# Mutations of a minibinder against a DUF503 domain-containing protein

The target was a DUF503 domain-containing protein from a Planctomycetota bacterium.

Target sequence: MLIAALQLELAIPWAMSLKDKRRAVKGLKERIRHRFKASTAEVGDLDLWRSAIIGVVLVGTDARVLEGCCRKIVDYVEEFPNARLEDFALEII

Starting binder sequence: SIFELFREFLRKPSSVIARAMRRVERRGGDEDELYELLKQEFSDEEFEKYKIFIRLVIKGFFANQ

In silico complex, binder last:
Amino acid sequence: MLIAALQLELAIPWAMSLKDKRRAVKGLKERIRHRFKASTAEVGDLDLWRSAIIGVVLVGTDARVLEGCCRKIVDYVEEFPNARLEDFALEII
Amino acid sequence: SIFELFREFLRKPSSVIARAMRRVERRGGDEDELYELLKQEFSDEEFEKYKIFIRLVIKGFFANQ
């Protein structure tokens, strides 16, 4: 059993409140979960309006498959209109 | 970083987590059963420290089902 842990660092430059940020983050988390069968949670910058750190987890048996899935998630997030991907990090454990 | 905490979580209780997951999978158990099994294996301090990662791993396991 292998676990892929993907960290997404997001900017929400248009956010004028925590409510604005949380709406954008919720939308992204729901789309990732539905499209990629992954778990998601906001894990950092919780009190910041214009920044969020999202943790994403996938479980599988093949590291190459997991890396491919995580690359597709990153590509999807790069095209997401309501937040900007600033950086990401991936580790398979 | 979340990677360091996550690696620490998996390394320290890895045999317990793997065993709990296999038990729940064999019995057709749900997320609540896995959560309770893992909760019993951590101190209250450890559980609070790793709570978000425990939830992420449980959800990830059942998403793969």

All structures and binding outcomes here were computational predictions, and none was measured in an assay.

## Candidate 1

Per the model, mutating the binder's isoleucine 2 to aspartate, phenylalanine 6 to tryptophan and lysine 59 to arginine probably impaired target recognition. In binder helix 1, Ile2 had rested on target Gln7 and Val43, and Phe6 on target Ala5 and Val57; Lys59 in helix 4 had only grazed target Ser39. The candidate could not be placed reliably, perhaps because charge or bulk suited this largely nonpolar patch poorly. The starting design remained the running best.

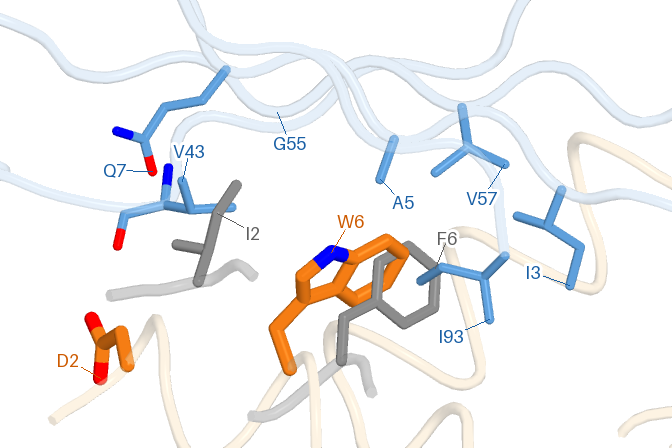
Phenylalanine 6 to tryptophan and isoleucine 2 to aspartate overlaid on the earlier pose, with old side chains gray, new ones orange and target residues, including Ala5, Val43 and Val57, blue. Here and below, any dashes link polar atoms that lie close in one sampled model; the discussion ignores those that don't recur across predictions.

## Candidate 2

For leucine 10 to aspartate with methionine 21 to isoleucine, predicted binding got worse. Binder Leu10 had contacted target Ile3 and Ile93, while Met21 in helix 2 had touched target Met1. No dependable pose emerged, possibly because a carboxylate is costly to bury between isoleucines. Both mutations were dropped.

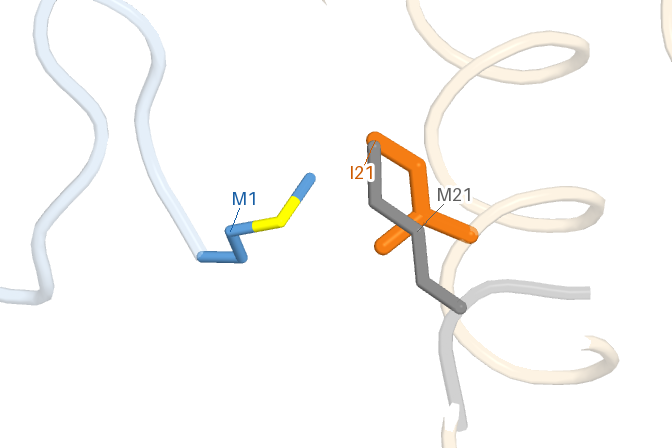
Methionine 21 to isoleucine beside target Met1.

## Candidate 3

Isoleucine 2 to threonine, phenylalanine 3 to tryptophan and tyrosine 35 to arginine together registered a large rise in predicted affinity. Binder Trp3 kept the phenylalanine's contacts with target Ala5, Gln7, Ala89, Leu90 and Glu91 and added a backbone hydrogen bond with target Gln7. Thr2 retained only target Val43, and position 35 in helix 3 made no lasting contact before or after. Elsewhere, binder Met21 reached target Val59 and binder Ile52 reached target Val43.

The broader indole ring plausibly fitted these strands better, although its contribution was not isolated. This candidate became the running best.

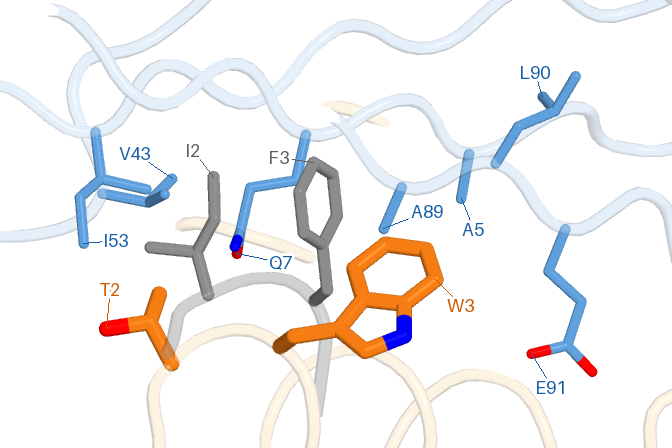
Phenylalanine 3 to tryptophan and isoleucine 2 to threonine near target Gln7, Val43 and Ala89, with the old binder overlaid on the new pose.

## Candidate 4

As a result of isoleucine 52 to histidine and phenylalanine 53 to tyrosine, computed affinity decreased sharply. In binder helix 4, Ile52 had covered target Ala41 and Val43, whereas His52 scarcely reached Val43. Tyr53 preserved the contact with target Val43, and binder Thr2 picked up target Gln7. A polar ring may have matched this nonpolar surface poorly. Neither mutation was kept.

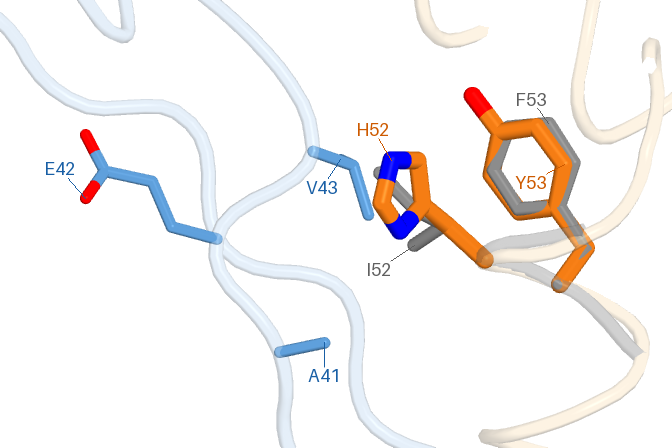
Isoleucine 52 to histidine and phenylalanine 53 to tyrosine beside target Ala41, Glu42 and Val43.

## Candidate 5

Leucine 56 to arginine was evaluated alone, and the result was predicted to bind far more loosely than the running best. Binder Leu56, in helix 4, had nestled against target Ser39, Thr40, Ala41, Gly55 and Val57, with a backbone hydrogen bond to Ser39. The arginine variant had no reliable pose and was discarded. These small, uncharged residues presumably offered nothing to offset a buried charge.

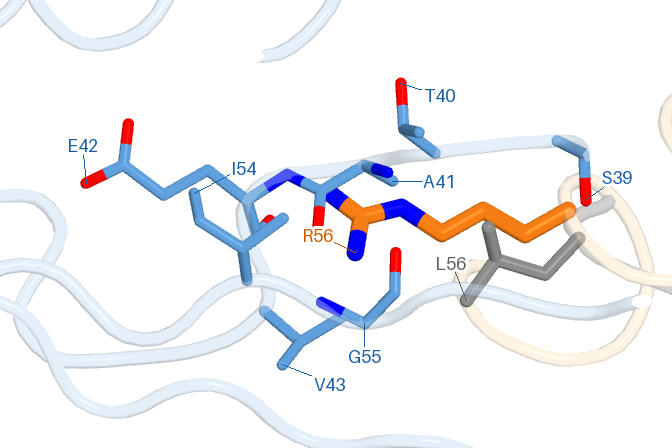
Leucine 56 to arginine overlaid on the earlier pose, near target Ser39, Ala41 and Gly55.

## Candidate 6

According to the model, alanine 18 to phenylalanine, leucine 56 to histidine and glycine 60 to tryptophan probably impaired recognition severely. Binder Ala18 had brushed target Met1, while Leu56 and Gly60 had both formed backbone hydrogen bonds to target Ser39. The new pose was too uncertain to interpret, but the rings at 56 and 60 may have prevented helix 4 from approaching closely. The running best was unchanged.

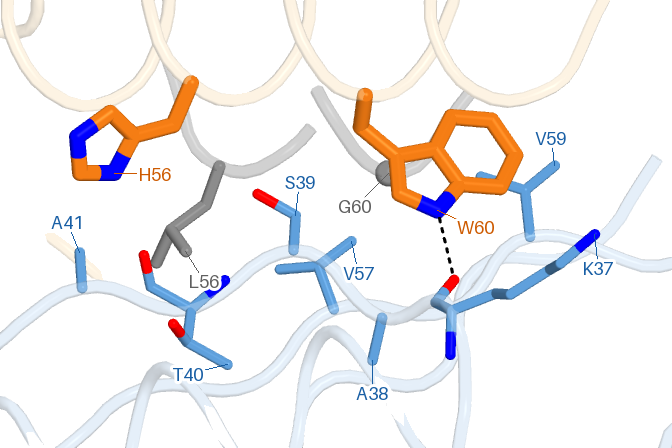
Leucine 56 to histidine and glycine 60 to tryptophan near target Ser39, Ala41 and Val57.

## Candidate 7

With arginine 7 to lysine, arginine 11 to lysine and methionine 21 to alanine, modelled binding got much worse. Both binder arginines had formed salt bridges from helix 1 to target Glu91, and neither lysine did so despite carrying the same charge. Ala21 gave up target Met1, Ile3 and Val59, and binder Phe61 also lost target Val59. Both ionic and nonpolar losses may have contributed, and the candidate was set aside.

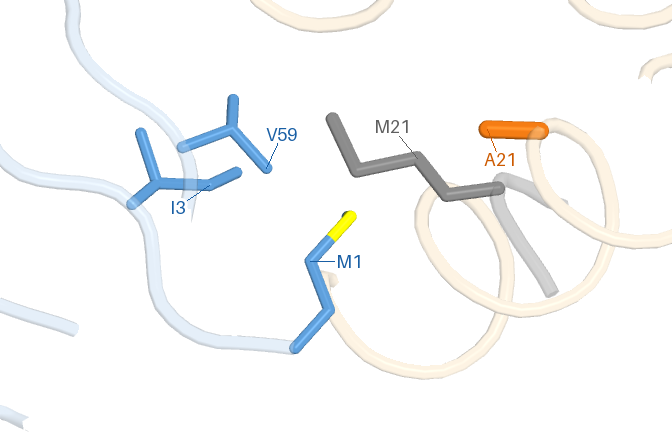
Methionine 21 to alanine beside target Met1, Ile3 and Val59.

## Candidate 8

Arginine 7 to leucine, isoleucine 17 to leucine and phenylalanine 53 to methionine registered a steep fall in predicted affinity. Uncharged Leu7 could not form the salt bridge to target Glu91, Leu17 lost a marginal contact with target Ile3, and Met53 no longer held target Val43. Binder Trp3 traded its hydrogen bond to target Gln7 and contact with target Ala89 for target Val43 and Gly55, suggesting that helix 1 had been disturbed. None of the mutations was retained.

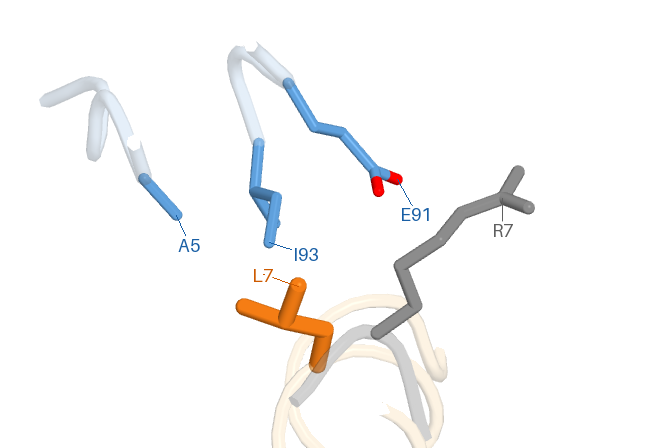
Arginine 7 to leucine near target Ala5, Glu91 and Ile93.

## Candidate 9

Following arginine 7 to threonine, leucine 56 to serine and glycine 60 to serine, expected affinity decreased greatly. The binder shifted: Ser56 hydrogen-bonded to target Asp45, Ser60 skimmed target Leu48, and Thr7 had no persistent partner. Binder Trp3 again lost its bond to target Gln7. The small polar side chains seemingly could not hold the original placement, and the running best stood.

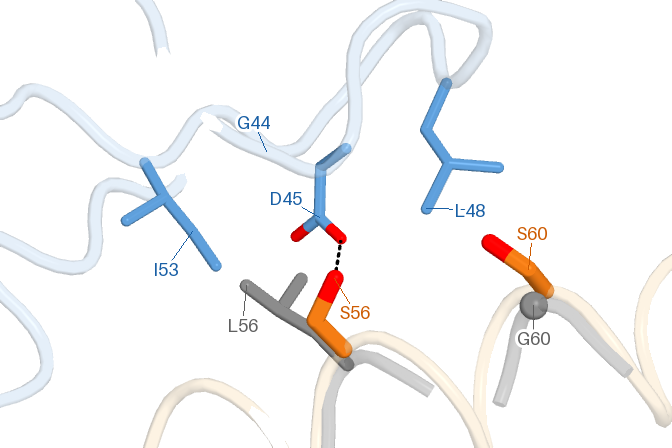
Leucine 56 to serine and glycine 60 to serine near target Asp45 and Leu48, with the old binder overlaid on the new pose.

## Candidate 10

The mutation evaluated was leucine 56 to glutamine, and it gave a far looser predicted binder than the running best. The leucine's packing on the target strands gave way to an uncertain pose. Because neutral glutamine fared poorly, as arginine had, loss of hydrophobic character was a likelier explanation than charge alone. Binder Leu56 was retained.

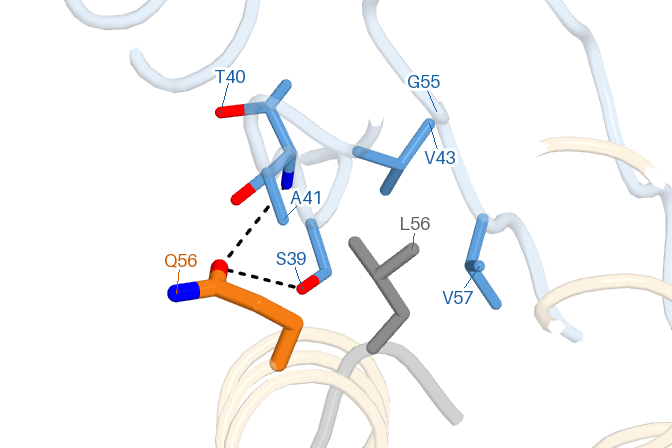
Leucine 56 to glutamine near target Ser39, Ala41 and Val57.

## Candidate 11

Per the model, leucine 10 to aspartate with glutamate 25 to tyrosine probably weakened recognition greatly. In the running best, Leu10 lay against target Ile93, and Glu25 in helix 2 only just reached target Met1. As with the earlier Asp10 candidate, no trustworthy pose was found, which suggested a nonpolar preference there, although neither candidate isolated it. Both mutations were dropped.

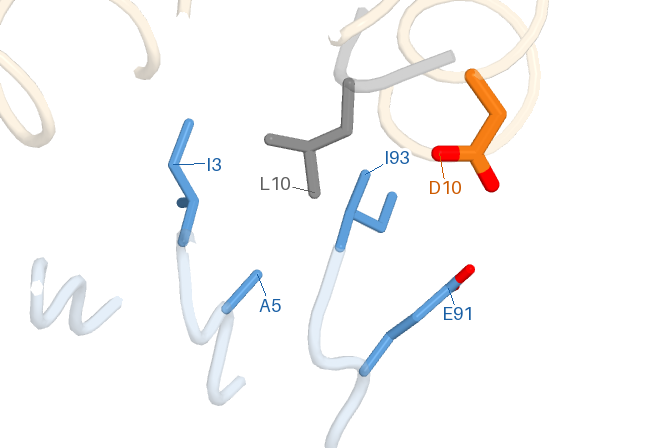
Leucine 10 to aspartate overlaid on the earlier pose, near target Ile3, Glu91 and Ile93.

## Candidate 12

When it came to alanine 18 to aspartate and asparagine 64 to serine, predicted binding got better. Binder Asp18 turned a faint contact into a hydrogen bond with the backbone of target Met1. At the end of helix 4, Ser64 settled against target Val59, where asparagine had only grazed target Lys37 and Val59. Binder Glu25 gained packing with target Met1, although Arg11 lost its salt bridge to target Glu91. A hydrogen-bond acceptor may have suited the target's exposed chain end. Both mutations entered the running best.

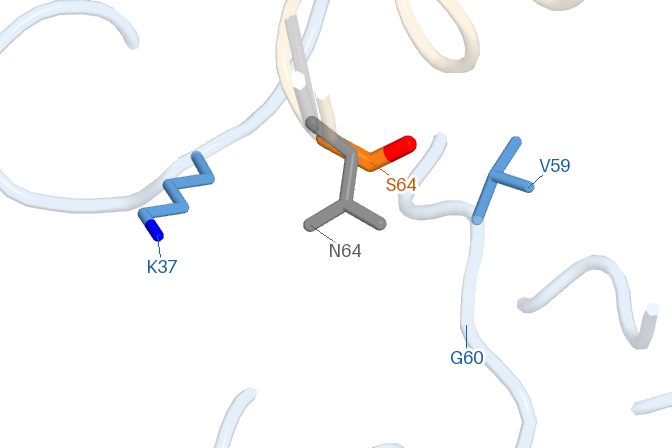
Asparagine 64 to serine near target Lys37 and Val59.

## Candidate 13

Isoleucine 52 to valine registered a rise in computed affinity. Binder Val52 kept target Val43 but relinquished target Ala41, and the salt bridge from binder Arg11 to target Glu91 returned. The local contacts did not explain the gain, though a shorter, still nonpolar side chain might have let the binder seat better. The mutation was carried forward.

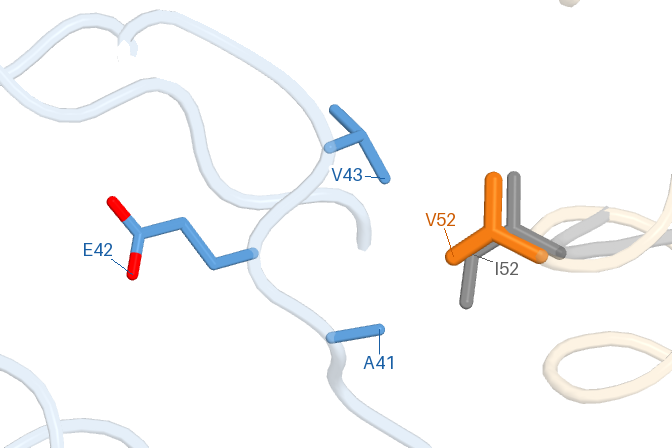
Isoleucine 52 to valine beside target Ala41, Glu42 and Val43.

## Candidate 14

As a result of tryptophan 3 to histidine, phenylalanine 61 to isoleucine and alanine 63 to tyrosine, predicted affinity decreased steeply. Binder His3 hydrogen-bonded to target Gln7 and Glu9 but left target Ala5, Ala89, Leu90 and Glu91. In helix 4, Ile61 lost target Met1 and most contact with target Val59, while Tyr63 exchanged target Lys37 for Ala38 and Ser39. The new polar bonds apparently could not replace broad aromatic packing, and the candidate was discarded.

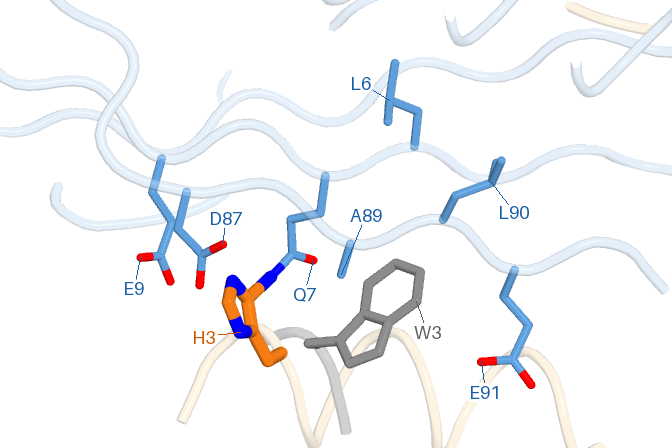
Tryptophan 3 to histidine near target Gln7, Glu9 and Ala89.

## Candidate 15

Arginine 7 to histidine and glycine 60 to alanine were evaluated together, and the result was modelled as binding much more loosely than the running best. Binder His7 replaced the salt bridge to target Glu91 with a hydrogen bond. Ala60 touched target Val57 and Leu58 but lacked the backbone bond to target Ser39, and Trp3 lost its bond to target Gln7 and packing with target Leu90 and Glu91. The missing charge, the added methyl group or both could have been responsible. Neither mutation was kept.

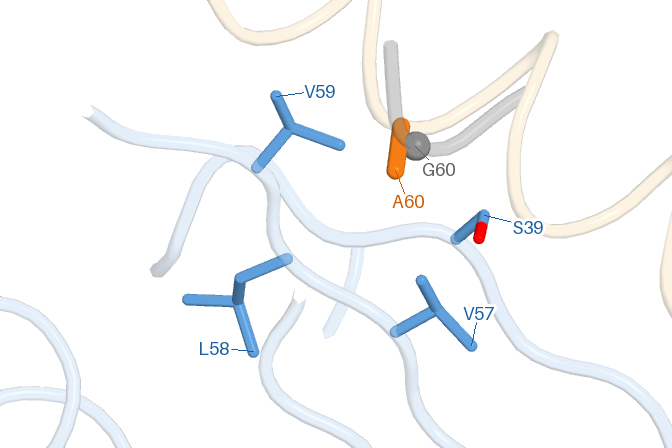
Glycine 60 to alanine near target Ser39, Val57 and Leu58.

## Candidate 16

According to the model, arginine 11 to histidine with lysine 49 to arginine probably left recognition about the same. Binder His11 exchanged the salt bridge to target Glu91 for a hydrogen bond and leaned on target Ile93, while position 49 in helix 4 still made no stable contact. The new packing may have offset the loss of contacts from binder Leu10 to target Ile3 and binder Arg22 to target Met1. The running best was unchanged.

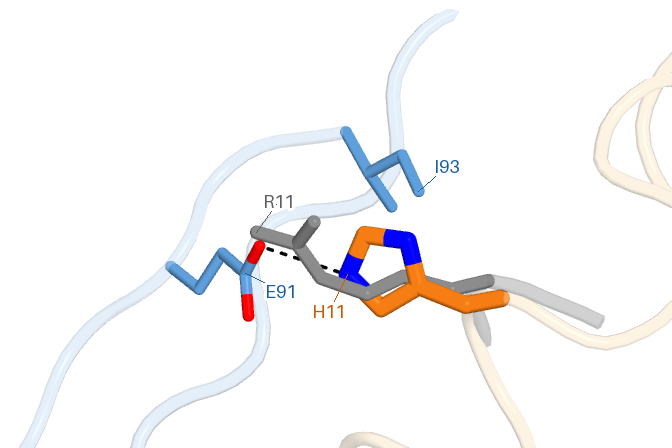
Arginine 11 to histidine beside target Glu91 and Ile93.

## Overall best design and target preferences

Candidate 13 was the overall best, with a confidently modelled interface and far stronger predicted binding than the start. It carried Thr2, Trp3, Asp18, Arg35, Val52 and Ser64.

Final binder sequence: STWELFREFLRKPSSVIDRAMRRVERRGGDEDELRELLKQEFSDEEFEKYKVFIRLVIKGFFASQ

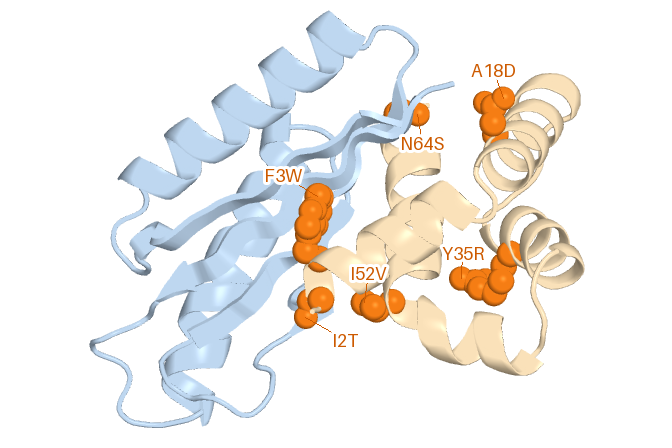
The final complex, with the target pale blue, the binder pale orange and side chains differing from the start as orange spheres.

The predictions favored nonpolar coverage of the target's strands by binder helices 1 and 4. Single mutations gave the clearest evidence, supporting leucine at 56, over target Ala41, Gly55 and Val57, and valine rather than isoleucine at 52, beside target Val43.

Combined mutations pointed less directly to a large aromatic at binder position 3 near target Gln7, leucine at 10 against target Ile3 and Ile93, phenylalanine at 53 on target Val43, and methionine at 21 and phenylalanine at 61 over target Met1 and Val59. The favored polar contacts joined binder Arg7 to target Glu91, binder Asp18 to the backbone of target Met1, and the backbone of binder Gly60 to target Ser39. The salt bridge from binder Arg11 appeared dispensable.

The predictions disfavored polar or charged side chains at binder position 56 and, with less certainty, aspartate at 10, histidine at 3 or 52, truncation of Met21, and replacement of Arg7 or Gly60.